# Mutations in a minibinder against an Enterobacterales DNA replication and repair protein

Target sequence: MTRYEQLRPWDKELIPLAEQISTWRAEYSAGIAADMADTCKQFLPEFSLTFSFQRGWEKETEYAEVLERNFERDRQLTYTAHGPHKADLRIRADGAPVEDTLSRGQLKLLMCALRLAQGEFPHP

Starting binder sequence: LRHLFRRARSLKRKIIRILKKIREGPDDDLRDQLDDALDEAEDVFDQLDDELGPKGLPPNSTMRKFDAFIERENDGKFNELAEAYAEILRRRR

Predicted structure:
Amino acid sequence: MTRYEQLRPWDKELIPLAEQISTWRAEYSAGIAADMADTCKQFLPEFSLTFSFQRGWEKETEYAEVLERNFERDRQLTYTAHGPHKADLRIRADGAPVEDTLSRGQLKLLMCALRLAQGEFPHP
Amino acid sequence: LRHLFRRARSLKRKIIRILKKIREGPDDDLRDQLDDALDEAEDVFDQLDDELGPKGLPPNSTMRKFDAFIERENDGKFNELAEAYAEILRRRR
């Protein structure tokens, strides 16, 4: 009998919320990928930029499995190490992290481009 | 709030025009115009962040900025999910 066979009440509620949040983020990221790429190309044409949505836990793994596997570690840390609260958008320039490639001024332009790519447009 | 999105769209176009001109020939006046436009964009972003209120999810990241736009596209329902998640996360401790 595993300790996880009786899922904690919190985990039963946490899992579907994490999945919903991550699904909406993934769909949004995919939906604006072209606009992000176009805006960033116009702001920083000298770089080949790629964007990767990181949902906050390991790929191709159910969130329930991640919570079960990390149960003891999370208890000891008093902190849930994985989940949508750890999500990020990873950006690479010419195959390397932008933080390692872009100047401070170029990073400011990049962040501005990302925010402005999300601007609202009237539809025809 | 819709006014803030219109300002953001206008700033995007303006910044692209300025950057194109700078690439045709560097100019201190164009650089100043770029810096001013970037500062104005930051003001718009600050106002958008204020209007969307607290998320309940942990600290600043690029995803928090995406969350703000997901929120607008879904009539507040994303914030409901994020706040419920954050509350349960706190109780899990």
């Amino acid at each position: 009998m595993t300790r996880y066979e009786q899922l904690r009440p919190w985990d039963k509620e946490l899992i579907p919320l994490a999945e919903q949040i991550s699904t909406w983020r993934a769909e949004y990221s995919a939906g604006i990928a072209a606009d992000m790429a176009d805006t960033c190309k116009q702001f920083l044409p000298e770089f080949s930029l790629t964007f990767s949505f990181q949902r906050g836990w390991e790929k191709e793994t159910e969130y329930a499995e991640v919570l079960e596997r990390n149960f003891e570690r999370d208890r000891q840390l008093t902190y849930t190490a994985h989940g949508p609260h750890k999500a990020d958008l990873r950006i690479r320039a010419d195959g390397a992290p932008v933080e390692d490639t872009l100047s401070r001024g170029q990073l400011k332009l990049l962040m501005c481009a990302l925010r402005l790519a999300q601007g609202e447009f009237p539809h025809p | 709030l819709r006014h803030l999105f219109r300002r953001a769209r206008s700033l995007k176009r303006k910044i692209i025009r300025i950057l194109k001109k700078i690439r045709e020939g560097p100019d201190d006046d164009l650089r100043d115009q770029l810096d001013d436009a970037l500062d104005e964009a930051e003001d718009v972003f600050d106002q958008l962040d204020d209007e969307l209120g607290p998320k309940g999810l942990p600290p600043n990241s690029t995803m928090r900025k995406f969350d703000a736009f997901i929120e607008r596209e879904n009539d507040g329902k994303f914030n409901e999910l994020a706040e419920a998640y954050a509350e349960i996360l706190r109780r899990r401790r």

All structures and binding effects described here were computed, and none was measured.

## Trial 1

Together, D67L (helix 3), F78I and L89I (helix 4) were predicted to leave binding about the same. L67 traded a salt bridge with target R25 for nonpolar contact with R25 and Y28, while I78 lost target I21 and I89 lost target H85. Gains and losses may have cancelled, and the starting design was kept.

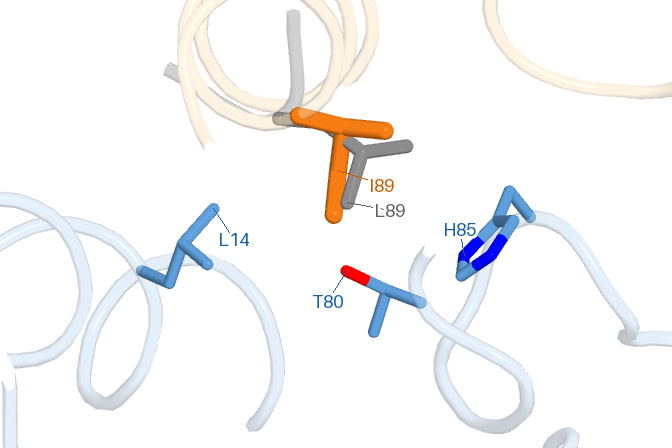
Binder L89I beside target L14, T80 and H85, with the old side chain gray, the new one orange and target residues blue. Each close-up shows one of several predicted models, with close polar atoms joined by dashes; the description keeps to bonds found in a majority of the models.

## Trial 2

R9I, in helix 1, made little difference to predicted binding and was not adopted. The arginine had only grazed target E120, F121 and P122, and the isoleucine rested against E120. A nonpolar group probably had little to gain beside that acidic residue.

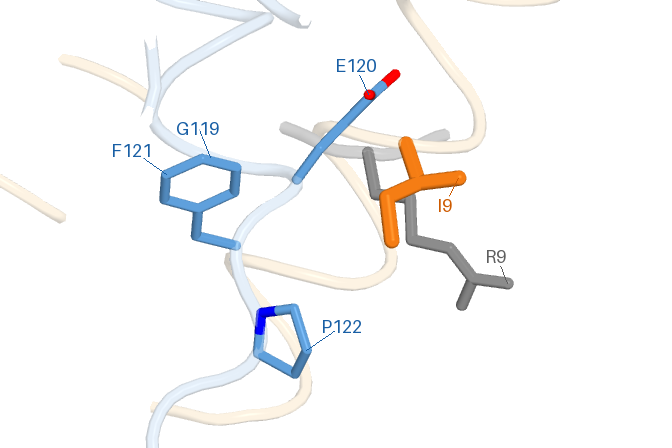
Binder R9I near target G119, E120, F121 and P122.

## Trial 3

With S61H in helix 3, predicted binding was essentially unchanged. Neither side chain made lasting contact with the target, which likely explained the indifference. The serine stayed.

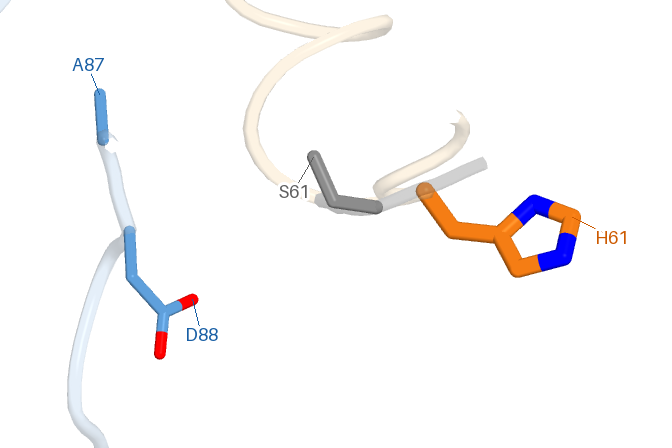
Binder S61H near target A87 and D88.

## Trial 4

I70A, in helix 3, was predicted to boost binding, and this variant became the best design so far. The isoleucine had lain against target W24, R25 and Y28, whereas alanine touched only Y28. Binder F66 also gained contact with target F53. Improvement despite fewer contacts at position 70 suggested that a smaller side chain let the helix settle more comfortably.

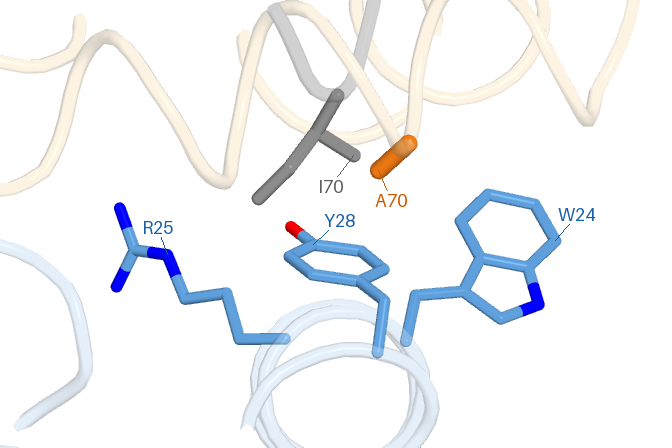
Binder I70A against target W24, R25 and Y28.

## Trial 5

The combination of K12R and L19T (helix 1) with R64M (helix 3) had no clear effect on predicted binding and was set aside. R12 shifted the salt bridge from target D35 to D38 and added a hydrogen bond to T39. M64 removed a positive charge near target R115, but the smaller, polar T19 lost target F43. Better electrostatics may have offset poorer hydrophobic contact.

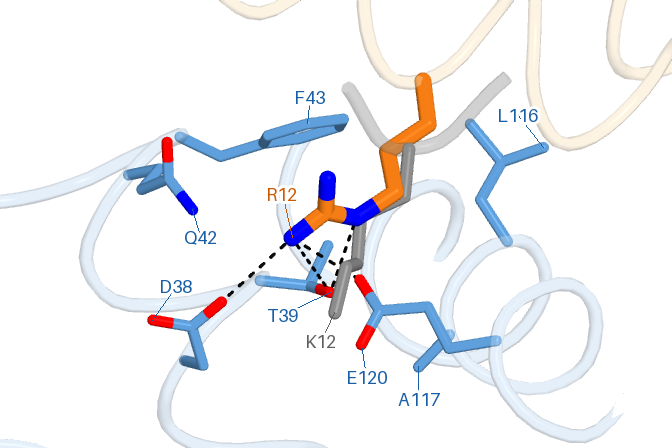
Binder K12R among target D38, T39, Q42, F43, L116 and E120.

## Trial 6

L19I (helix 1), P58K (the loop before helix 3) and F66I (helix 3) were jointly predicted to boost binding, and all three entered the best design so far. I19 kept target F43 and L109, while K58 gave up the proline's contact with target H85. I66 retained target S29 and I32, gained R25, and left Y28, M36 and F53. Its neighbor, binder K65, gained a hydrogen bond to the backbone of target R115. This trial alone could not apportion the credit.

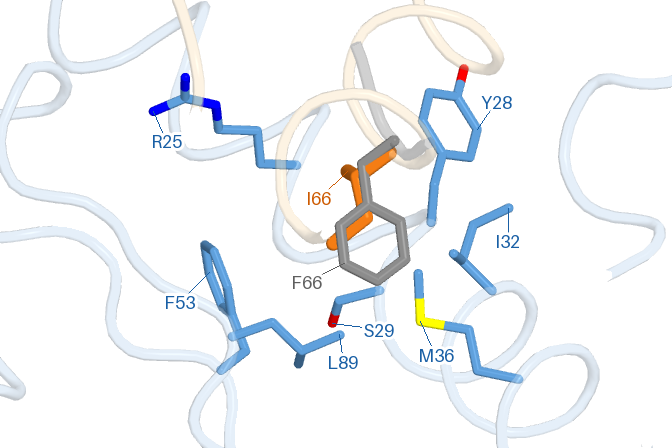
Binder F66I among target R25, Y28, S29, I32, M36 and F53.

## Trial 7

Reverting one position with I66F was predicted to diminish binding sharply, so I66 was retained. The ring reached target F53 but lost R25 and I32, and binder K65 and R72 lost contacts with target M36 and E120, respectively. This isolated isoleucine as important in this background, probably because its compact shape let helix 3 fit the target better.

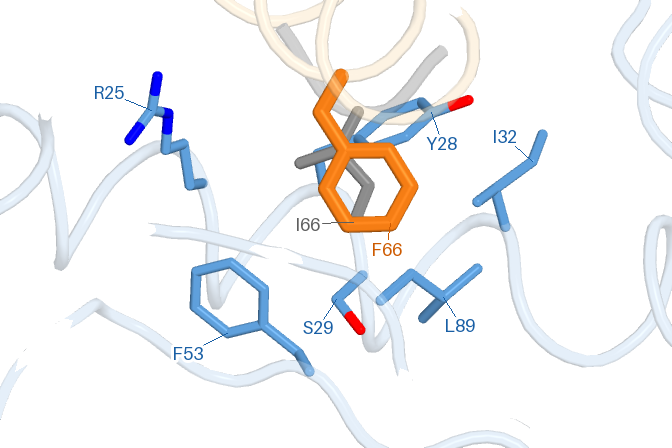
Binder I66F near target R25, S29, I32 and F53.

## Trial 8

A70G was predicted to diminish binding greatly and was discarded. Without the methyl group, position 70 scarcely reached target Y28, and binder I66 lost target R25 while gaining Y28. Glycine also tends to destabilize helices. Alanine thus seemed to provide enough contact and helical support without the bulk of isoleucine.

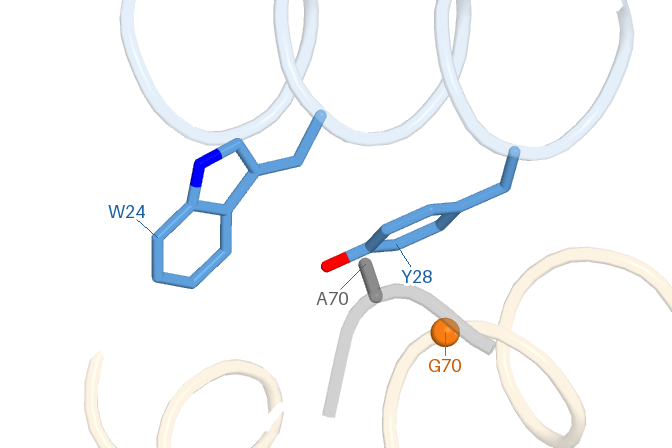
Binder A70G beside target W24 and Y28.

## Trial 9

D49N (helix 2), K65E (helix 3) and L81V (helix 4) were together predicted to diminish binding severely, and none was kept. Neutral N49 lost the salt bridge to target R115. E65 lost the lysine's salt bridge to target E120 and its hydrogen bonds to the R115 and A117 backbone. V81 kept all of the leucine's partners, making the charge changes the likelier, though unproven, causes.

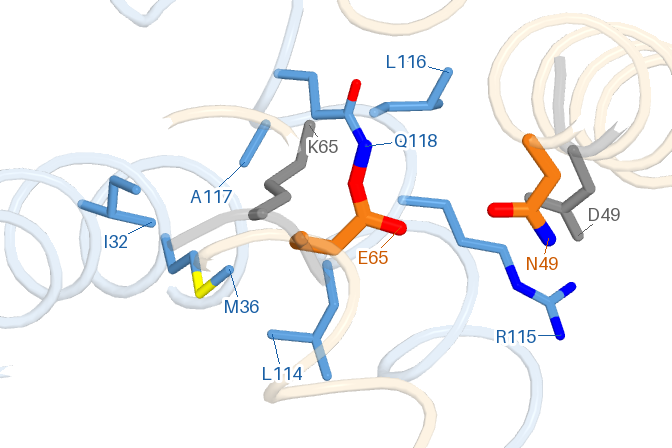
Binder K65E and D49N near target M36, R115, A117 and Q118.

## Trial 10

Combining D49N with M63T (helix 3) and A82M (helix 4) was predicted to diminish binding substantially, leaving the best design so far in place. The salt bridge to target R115 disappeared again, and binder F45 lost target C112 and L116. The shorter T63 no longer reached target R25 or F53, while M82 made firmer contact with target I21. D49N was again suspect, but the loss of methionine's reach could also have mattered.

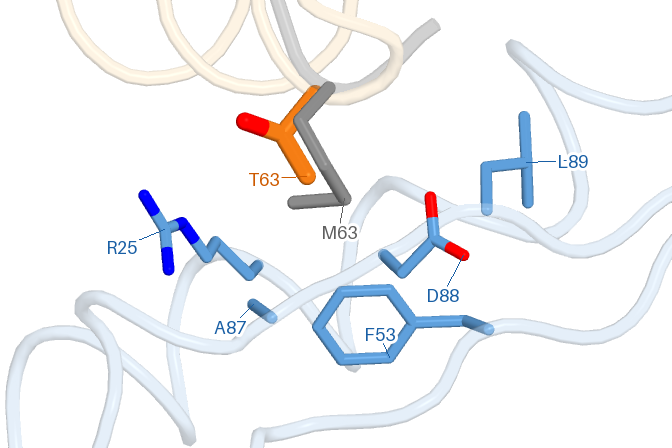
Binder M63T among target R25, F53, A87 and D88.

## Trial 11

F78L, in helix 4, was predicted to diminish binding and was rejected. Leucine kept target I21 and W24 but lost R25. The broad aromatic ring probably covered this patch better, although isoleucine had been tolerated here alongside other mutations in trial 1.

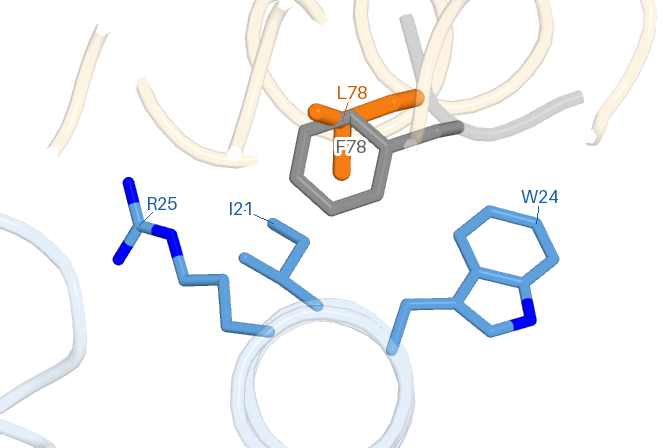
Binder F78L against target I21, W24 and R25.

## Trial 12

The variant carrying K20R (helix 1), L57P (the loop) and T62I (helix 3) was predicted to diminish binding strongly and was dropped. R20 gained a hydrogen bond to target Q42, and I62 added target L114. However, P57 lost the leucine's hold on target I21 and H85, and binder K65 lost its hydrogen bond to target R115. Proline may have reshaped the loop, or isoleucine may have displaced helix 3.

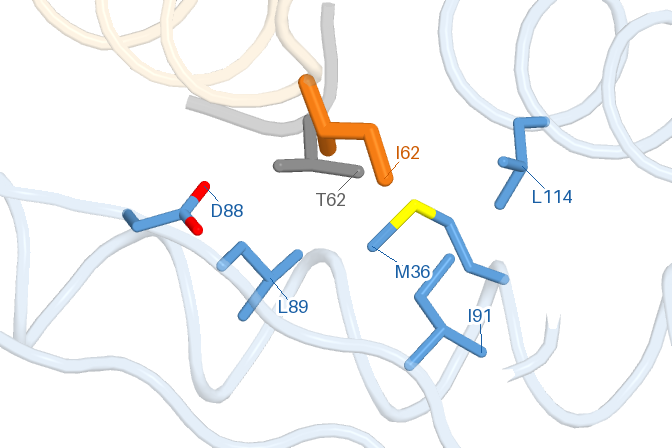
Binder T62I among target M36, L89 and L114.

## Trial 13

Mutation F45Y, in helix 2, was predicted to diminish binding markedly, so phenylalanine remained. Tyrosine kept target R115 but lost C112 and L116, and the salt bridge from binder D49 to R115 broke. The added hydroxyl probably fitted poorly in this largely nonpolar site.

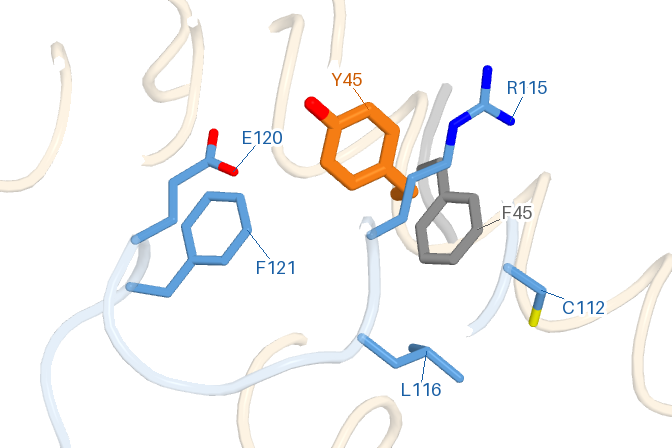
Binder F45Y near target C112, R115 and L116.

## Trial 14

For E42D, in helix 2, predicted binding held roughly steady, and the mutation was not carried forward. Both acids only brushed target K108, so shortening the side chain apparently sacrificed little.

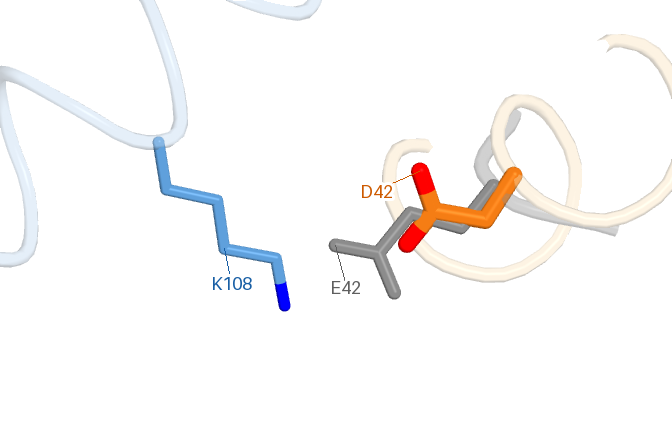
Binder E42D near target K108.

## Trial 15

Introduced together, F45L, F78L and L81T were predicted to diminish binding by a wide margin and were not retained. In helix 2, L45 lost target C112. In helix 4, L78 lost target R25 and the polar T81 lost target Q20. The decline exceeded that of F78L alone, suggesting a further cost from shrinking position 45, position 81 or both.

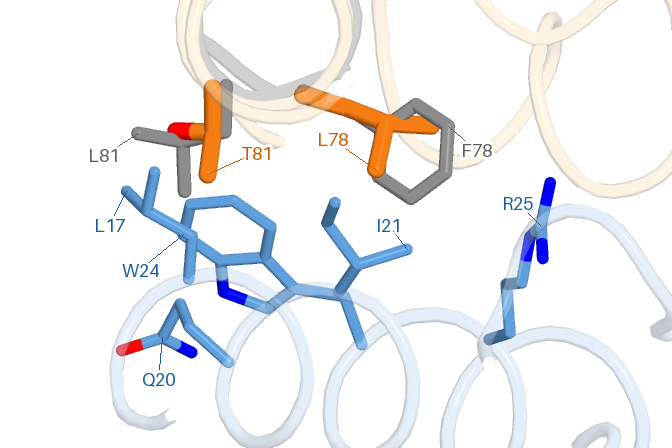
Binder L81T and F78L against target L17, Q20, I21, W24 and R25.

## Trial 16

K65L, in helix 3, was predicted to diminish binding, and lysine was kept. Leucine made nonpolar contact with target L114 and R115, but could supply neither the backbone hydrogen bonds to R115 and A117 nor the salt bridge to E120. The site appeared to reward lysine's charged tip as well as its hydrocarbon stem.

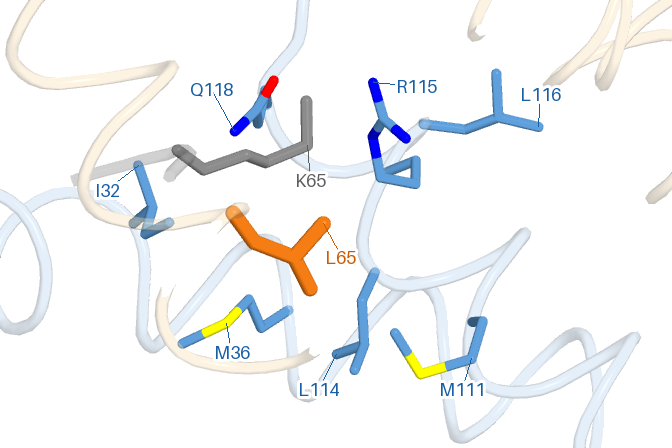
Binder K65L near target M36, L114, R115 and L116.

## Trial 17

Three helix 3 mutations, K65F, I66F and A70I, were collectively predicted to diminish binding, and the best design so far stood. F65 lost the lysine's polar bonds and touched only target R115. F66 spread across target Y28, S29, I32, M36 and Q118, and I70 regained W24 and R25. These broader contacts did not compensate, though they may explain why the decline was milder than with I66F alone.

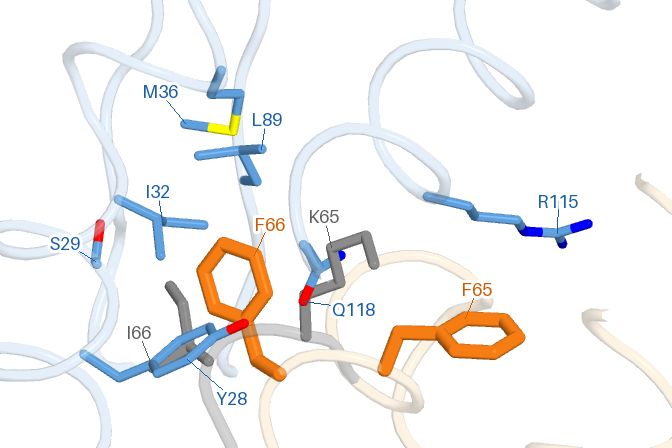
Binder K65F and I66F near target Y28, S29, I32, M36, R115 and Q118.

## Final design

The overall best design came from trial 6 and carried L19I, P58K, F66I and I70A. These mutations were together predicted to boost binding greatly over the start, with a confidently modelled interface.

Final binder sequence: LRHLFRRARSLKRKIIRIIKKIREGPDDDLRDQLDDALDEAEDVFDQLDDELGPKGLKPNSTMRKIDAFAERENDGKFNELAEAYAEILRRRR

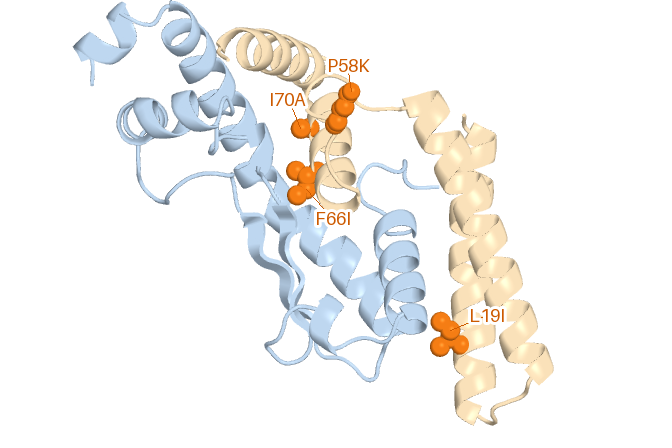
The final complex, with the target pale blue, the binder pale orange and side chains that differ from the start shown as orange spheres.

## What the predictions favored

In helix 3, the predictions favored close fit over bulk: binder I66 against target R25, S29 and I32, and binder A70 against target Y28. Binder position 65 did best as lysine, bonding to target E120 and the nearby backbone. Phenylalanine was preferred at binder position 45, against target C112, R115 and L116, and at position 78, against target I21, W24 and R25.

Evidence for an acid at binder position 49, opposite target R115, and for binder L57, M63 and L81 came only from combined mutations. Binder Y85, I88 and R92 made extensive modelled contacts but were never varied. Positions 9, 42 and 61 tolerated the substitutions tried.

The binder changes to avoid, according to the predictions, were phenylalanine at 66, glycine or isoleucine at 70, tyrosine at 45, leucine at 78 and loss of the positive charge at 65.